Substitutions in a minibinder against VjbR

The target was the HTH-type quorum sensing-dependent transcriptional regulator VjbR.

Target sequence: MDRDRPSRRLKRTFEEIDIAADVATALHVFQSAYSIDFVTYHLSQTVADIVDAPFVRTTYDDAWVSRYLLRGYVRLDPIVDEGFLRQLPFDWRELEIPERARDFLLDAIQHGVGRNGFSIPIVDRSRRALFSLNSRVPDVEWTAIIEADREEWLELAHLIHKKALGEAQADIDPIPVLSPRELQSLHWAALGNDAKGISVILGLSEHTTRSYLKSARFKLGCLTTTAATARAVQLRLINPYGNTGR

Starting binder sequence: SRREELLAAIRRLKRRAFRSGGDRPEFREVRDALDVLEEEARDGEDRKLPIFAEAFELALRRLEKLEARQ

In silico complex, binder last:
Amino acid sequence: MDRDRPSRRLKRTFEEIDIAADVATALHVFQSAYSIDFVTYHLSQTVADIVDAPFVRTTYDDAWVSRYLLRGYVRLDPIVDEGFLRQLPFDWRELEIPERARDFLLDAIQHGVGRNGFSIPIVDRSRRALFSLNSRVPDVEWTAIIEADREEWLELAHLIHKKALGEAQADIDPIPVLSPRELQSLHWAALGNDAKGISVILGLSEHTTRSYLKSARFKLGCLTTTAATARAVQLRLINPYGNTGR
Amino acid sequence: SRREELLAAIRRLKRRAFRSGGDRPEFREVRDALDVLEEEARDGEDRKLPIFAEAFELALRRLEKLEARQ
């Protein structure tokens, strides 16, 4: 019989990921449910002309992530390179390791990341994602785990991908580019000044100040100056502590 | 171009890291990582630009964690 235990684990894990607040939480749920040492989700937006919304979430420690970045390992990482080329799930042992990547992989082992893993590419129209599992378990045990669990991983990888699309879309709103005068005008508005007061502070006409505030509201998608100041603070475009703090 | 956009995003993130934490060690580490990434993105193959964009996101996430601790 198709065993109730795998179905119950899959069902429970699915429900927990579905209600998780974000992808980072969903990865920890997955990690705990299947006893995987590290889990990473990549969303590549290779079709868009915009690069300012890439999406990566991982359960690797901050120290390893920092080392990975400082050592430029992104250029050498064969798992990521293959993930952009492959359509089907793959065991990392299937990879041919270029000599230039050898030091990266040895460094990963020395930092307790582990040598075994499994990656699930997801091709979603014009986007590609990669869901990767990394484990310290020995080769024979890893083979058995993949054989037992990979179909459940595939289902959950697609659920995590769906969640990531929703989270990434919440972050796709581009940060508006405001002029220096628009930023100055919003700064003083956030401190409680009206257009007349702002015009005195900045040495501008009241009409010119209203024009900057109107332009700022339009660029931020806001109907009122109050809403625009709140959004500008939220987006870190202004700091209520003052201009000299920027 | 996609390369120029990525390079501009990296430079903006370096400025943000400095505004958020100046030369404090953890914030300087992010800027150092972004310096490495900027060089790789400037000189790297076009086909790897999406990979460099993913590394940018890792740096962004690290900075966000540091900012949240302040």

Every structure and outcome here reflects how a prediction model saw the interface, and none was measured in a laboratory.

Mutant 1. E29R/R42E, made in the starting design as the first parent, was predicted to weaken binding. Binder Glu29, on helix 2, had rested against target Leu70, while binder Arg42 had no consistent partner on the target. The model could not place the mutant with confidence, so neither charge reversal could be singled out as the cause.

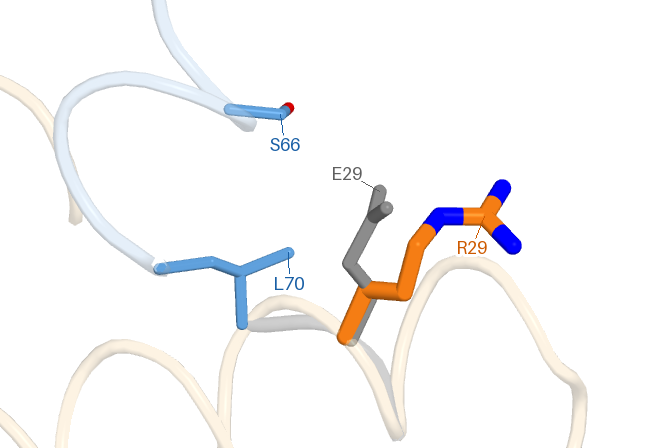
E29R overlaid on the parent's pose near target Ser66 and Leu70, with the old side chain gray, the new one orange and target residues blue. Dashes in these pictures mark polar contacts in a single prediction; a bond that most other predictions lack is treated as absent in the text.

Mutant 2. With A33Q/R61Q, the design was far less likely to bind, by the model. Binder Ala33 had sat against target Leu69 and Leu70, and binder Arg61 against target Arg57, despite their shared positive charge. No reliable pose emerged. Glutamine may have been too large for the alanine's place, but the two substitutions were not separated.

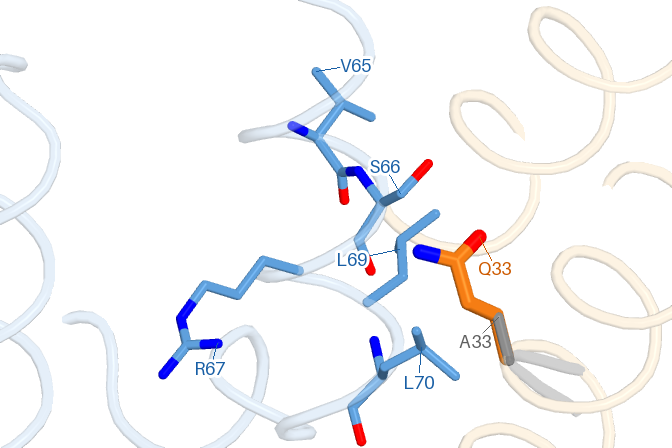
A33Q overlaid on the parent's pose, with target Ser66, Leu69 and Leu70.

Mutant 3. L58Y was expected to hurt binding badly. In the parent, Leu58 reached from helix 3 into a hydrophobic patch formed by target Val56, Val65 and Leu69. With tyrosine there, the model found no convincing way to seat the binder, suggesting that the patch could not accommodate a rigid ring tipped with a polar hydroxyl.

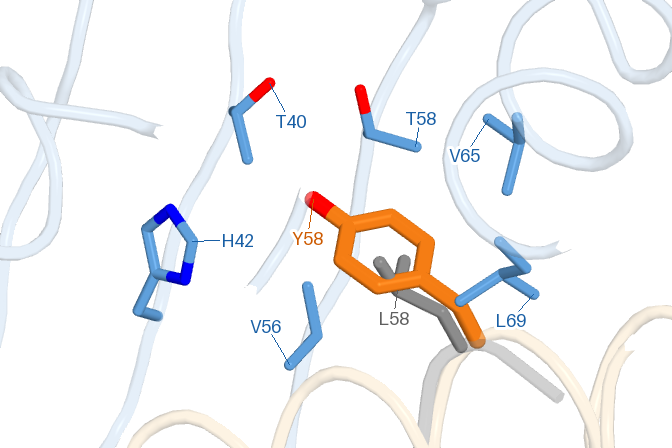
L58Y among target residues including Val56, Val65 and Leu69.

Mutant 4. E54G was predicted to strengthen binding greatly. Binder Glu54, on helix 3, had hydrogen-bonded to target His42 and pressed against target Val56 and Phe84, whereas glycine only grazed target His42, Pro54 and Val56. Burying a carboxylate among nonpolar groups strips it of water, which probably cost more than the hydrogen bond repaid. Removing the side chain may also have relieved crowding. This mutant became the parent.

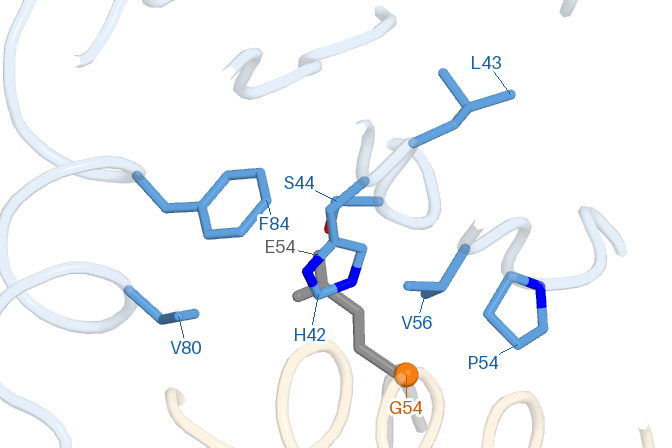
E54G with target His42, Pro54, Val56 and Phe84.

Mutant 5. E40S/L58R sharply diminished predicted binding. Binder Glu40 had lain against target Arg75, and binder Leu58 against target Val56 and Leu69. The mutant's placement was too uncertain to yield new contacts. Putting a charge into the hydrophobic patch was a plausible cause, although the serine may have contributed.

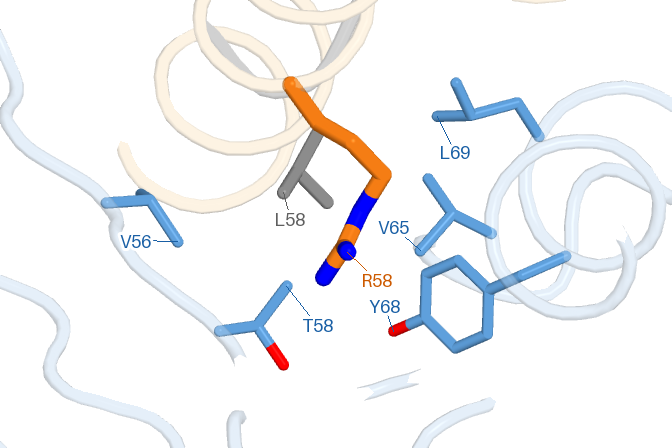
L58R overlaid on the parent's pose, near target Val56, Val65 and Leu69.

Mutant 6. F52A left the design less likely to bind, by the model. The ring of binder Phe52, on helix 3, had covered target Val74, and alanine kept no lasting contact. Binder Lys48 also lost its hydrogen bond to the backbone of target Arg75. A new contact between binder Arg2 and target Val47 apparently did not make up for the missing nonpolar surface.

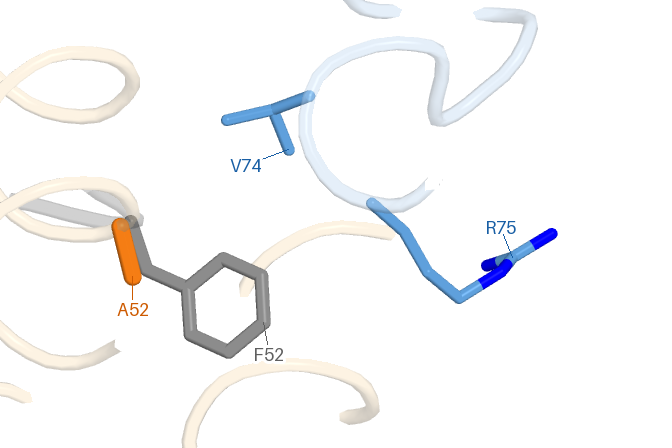
F52A beside target Val74 and Arg75.

Mutant 7. A33G/V36A was predicted to weaken binding severely. On helix 2, Gly33 only skimmed target Leu69 and Leu70, where alanine had fitted closely, and binder position 36 stayed in marginal contact. Binder Glu29 came away from target Leu70 and binder Leu58 from target Leu69, though other contacts formed. Trimming this face probably loosened its fit against the leucines, and glycine may also have destabilized the helix.

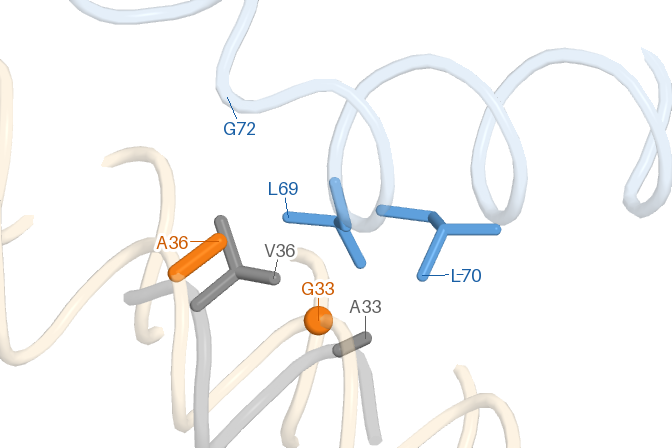
A33G/V36A opposite target Leu69, Leu70 and Gly72.

Mutant 8. The pair E40Y/R62Y was expected to hurt. Binder Tyr40 met target Gly72 and Arg75, hydrogen-bonding to the latter. On helix 3, Tyr62 touched target Asp62 and Ser66 but could not keep arginine's salt bridge to Asp62. The added contacts did not yield a better design, and the cost could have come from either ring.

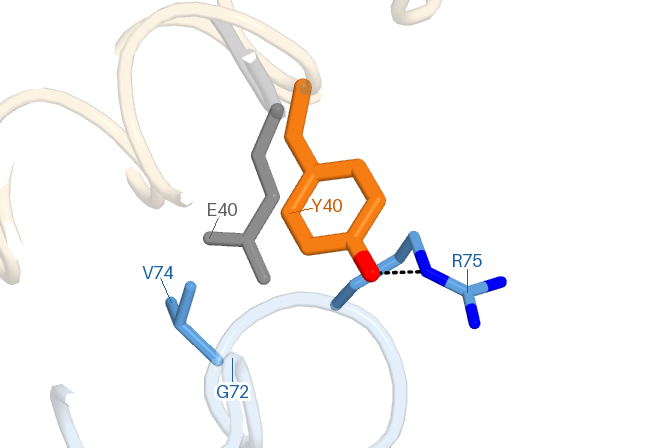
E40Y with target Gly72, Val74 and Arg75.

Mutant 9. E5R/E40A was predicted to boost binding. On helix 1, Glu5 had brushed target Ile50 and Arg5 found no regular partner, while binder Ala40 kept the contact with target Arg75. Elsewhere, binder Arg2 gained a salt bridge to target Asp52, and binder Ile51 reached target Phe84. The contacts at the substituted positions did not explain the gain. Both substitutions were carried forward in the new parent.

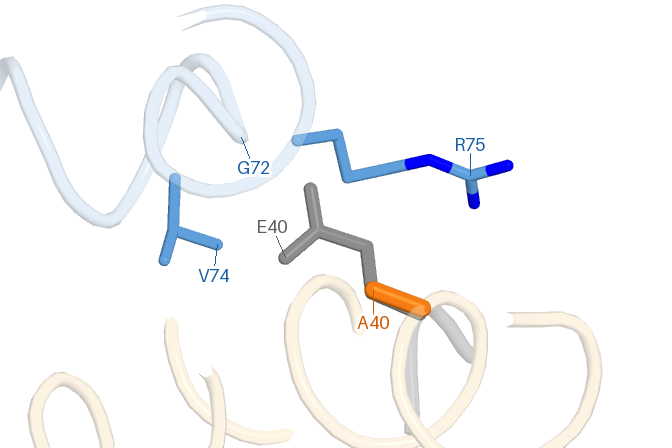
E40A with target Gly72, Val74 and Arg75.

Mutant 10. K48R/F52N made binding much less likely, by the model. Binder Lys48 had been near the similarly charged target Arg100. Arginine instead formed a salt bridge with target Asp81, hydrogen-bonded to the backbone of target Val74 and lay along target Arg75. However, binder Asn52 scarcely reached Val74, and the bridge from binder Arg2 to target Asp52 disappeared. Given F52A, loss of the ring was a likely contributor.

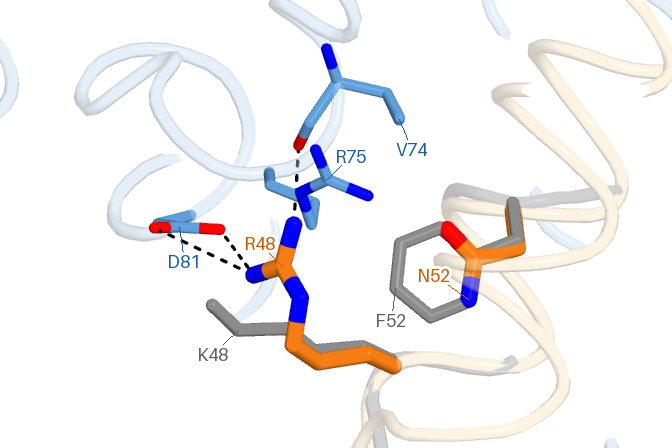
K48R/F52N near target Val74, Arg75 and Asp81.

Mutant 11. For I51F/A55Q, the prediction was much weaker binding. Binder Phe51 retained isoleucine's contacts with target Val80 and Phe84 and added His42. Binder Ala55 had touched only target Val74, whereas glutamine extended to Tyr68 and Leu69 as well, and binder Leu58 lost its hold on that leucine. The larger side chains may have kept helix 3 from settling closely.

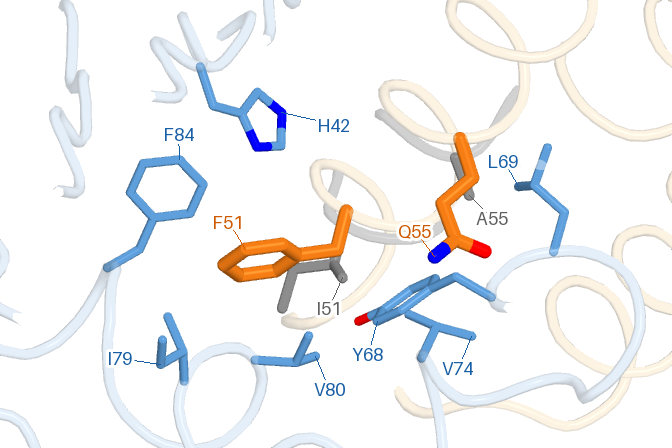
I51F/A55Q with target His42, Tyr68, Leu69, Val74, Val80 and Phe84.

Mutant 12. A33L/E57L was expected to hurt a great deal. Binder Leu33 still met target Leu69 and Leu70. Binder Leu57 still lay along target Pro54, Phe55 and Val56, but lacked glutamate's salt bridge to target Arg57. Binder Leu58 again parted from target Leu69. Extra bulk at position 33, the missing charge at 57, or both could have been responsible.

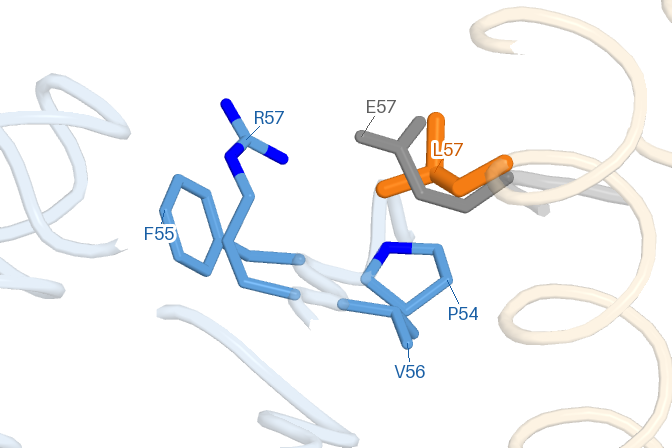
E57L alongside target Pro54, Phe55, Val56 and Arg57.

Mutant 13. I51F alone was predicted to diminish binding. The ring reached target His42 and Leu130 in addition to Val80 and Phe84, but binder Ala55 lost contact with target Val74, as though the bulk had shifted helix 3. The setback was smaller than for I51F/A55Q in the same parent, implying that Gln55 had added a cost there.

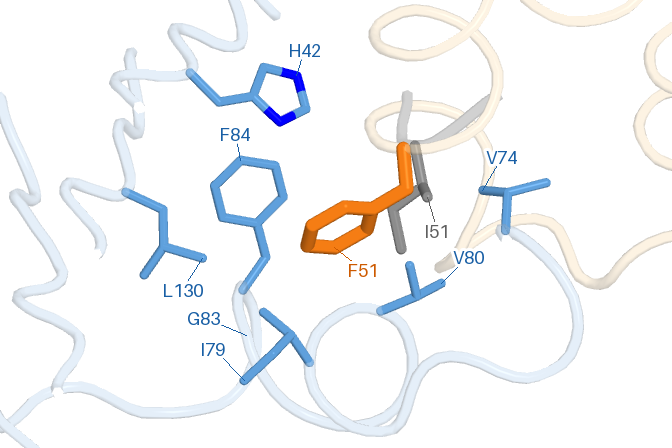
I51F among target His42, Val80, Phe84 and Leu130.

Mutant 14. With L58V/R62F, binding was less likely, by the model. The shorter binder Val58 kept target Val56 and Leu69 but no longer reached Val65. Binder Phe62 stayed against target Asp62 without the salt bridge. Valine may have underfilled the patch, and it suits helices less well than leucine, but its effect was not isolated.

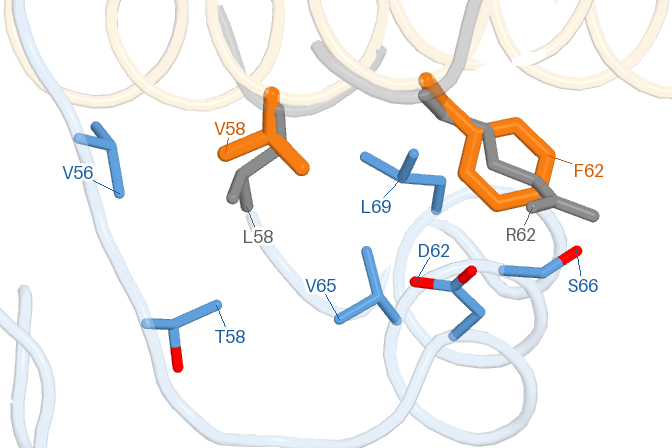
L58V/R62F with target Val56, Asp62, Val65 and Leu69.

Mutant 15. E57D/R62L was expected to help. Binder Asp57 preserved the salt bridge to target Arg57 and gained a hydrogen bond to the backbone of target Val56, in a strand. Binder Leu62 gave up the salt bridge to target Asp62 but nestled against that residue, Val65 and Ser66, and binder Glu29 gained a hydrogen bond to the same serine. The shorter acid and the wider nonpolar contact may each have contributed. This mutant became the parent.

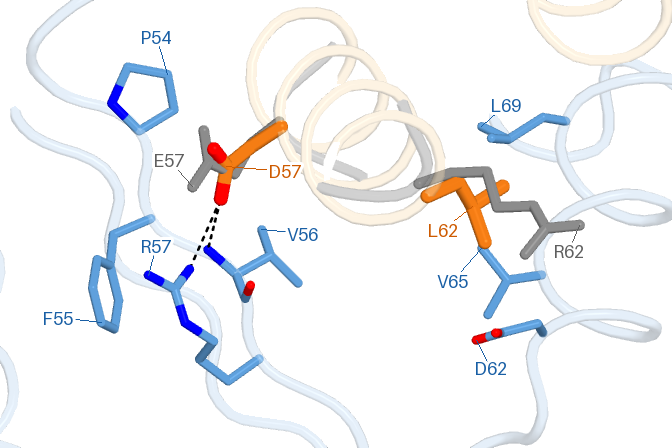
E57D/R62L with target Val56, Arg57, Asp62 and Val65.

Mutant 16. P50F/L62F was predicted to weaken binding. Binder Pro50 had only glanced off target His42 and Ser44, while phenylalanine leaned on Ser44 and Phe84. Binder Phe62 kept target Asp62 and Ser66 but lost Val65. Binder Lys48 traded its hydrogen bond to the backbone of target Arg75 for a salt bridge to Asp81. Either ring may have fitted less well than the residue it replaced.

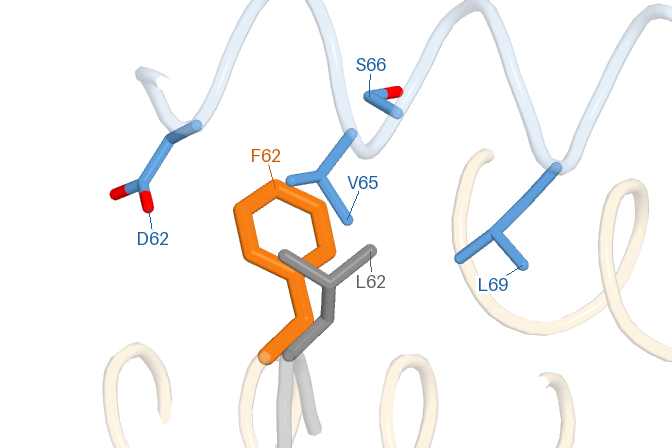
L62F near target Asp62, Val65, Ser66 and Leu69.

Mutant 17. K65N left predicted binding essentially unchanged. Binder Lys65, late in helix 3, had formed a salt bridge with target Asp62, and asparagine offered a hydrogen bond instead. Binder Phe52 also slipped off target Arg75. One polar contact seemed to serve about as well as the other, and the parent was retained.

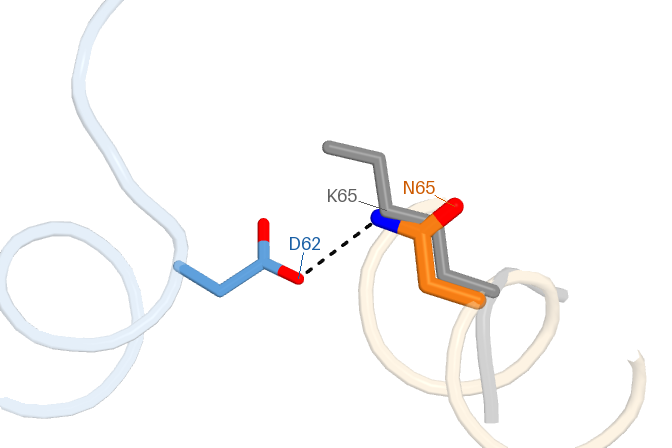
K65N beside target Asp62.

Mutant 18. R2V was expected neither to help nor to hurt. Binder Arg2, on helix 1, had made only faint contact with target Thr46, and valine made none that persisted. Binder Arg5 picked up a hydrogen bond to the backbone of target Ala48. Position 2 appeared to contribute little, and the substitution was not kept.

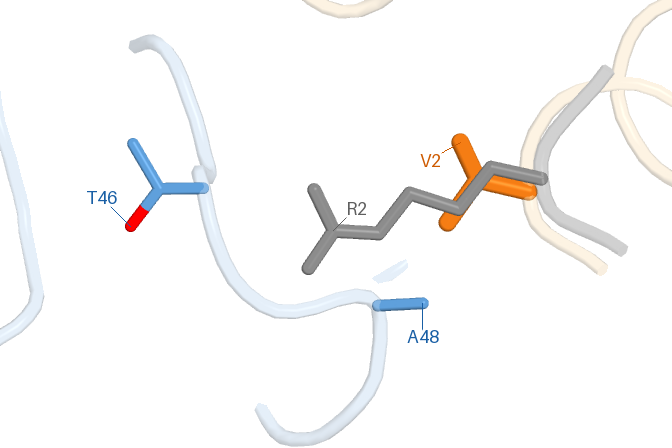
R2V near target Thr46 and Ala48.

The best design overall was mutant 15, which carried E5R/E40A/E54G/E57D/R62L. Its interface was modelled with confidence, and it was predicted to be far more likely to bind than the starting design.

Final binder sequence: SRRERLLAAIRRLKRRAFRSGGDRPEFREVRDALDVLEEAARDGEDRKLPIFAGAFDLALRLLEKLEARQ

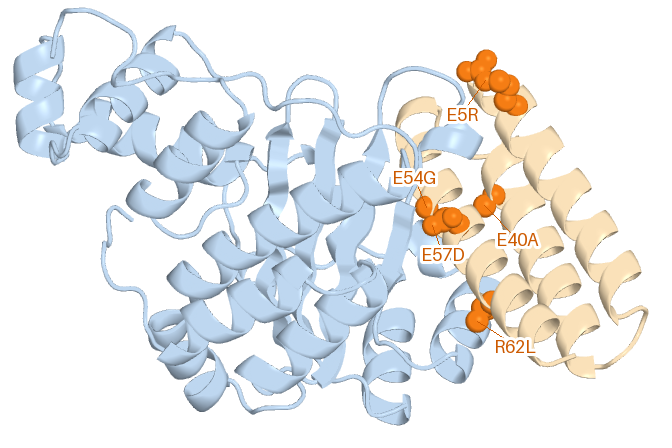
The whole final complex, with the target pale blue, the binder pale orange and side chains that differ from the start as orange spheres.

The predictions favored a binder that laid helix 3 closely against the target's nonpolar surface. They preferred leucine at binder position 58 for target Val56, Val65 and Leu69, phenylalanine at 52 for target Val74, and isoleucine at 51 for target Val80 and Phe84. The clearest gain came from glycine in place of glutamate at binder position 54. Alanine appeared to suit binder position 55, against target Val74, and position 33 on helix 2, against target Leu69 and Leu70, although both were varied only in double mutants.

Around this core, the predictions favored an acid at binder position 57 facing target Arg57, with aspartate there and leucine at 62 the best pairing tried. Arginine at binder position 5 and alanine at 40 were likewise favored as a pair. In the final model, binder Arg47 formed a salt bridge with target Asp81, and binder Lys65 and Arg69 did so with target Asp62, though asparagine served about equally at 65.

The predictions argued against removing the ring at binder position 52 or adding one at 51 or 58. Less directly, they disfavored a charged or shorter residue at 58, an aromatic at 62, a larger residue at 55 and any change of size at 33. Several mutants gained contacts and still fared worse, so matching each side chain to the available space seemed to matter more than touching more of the target.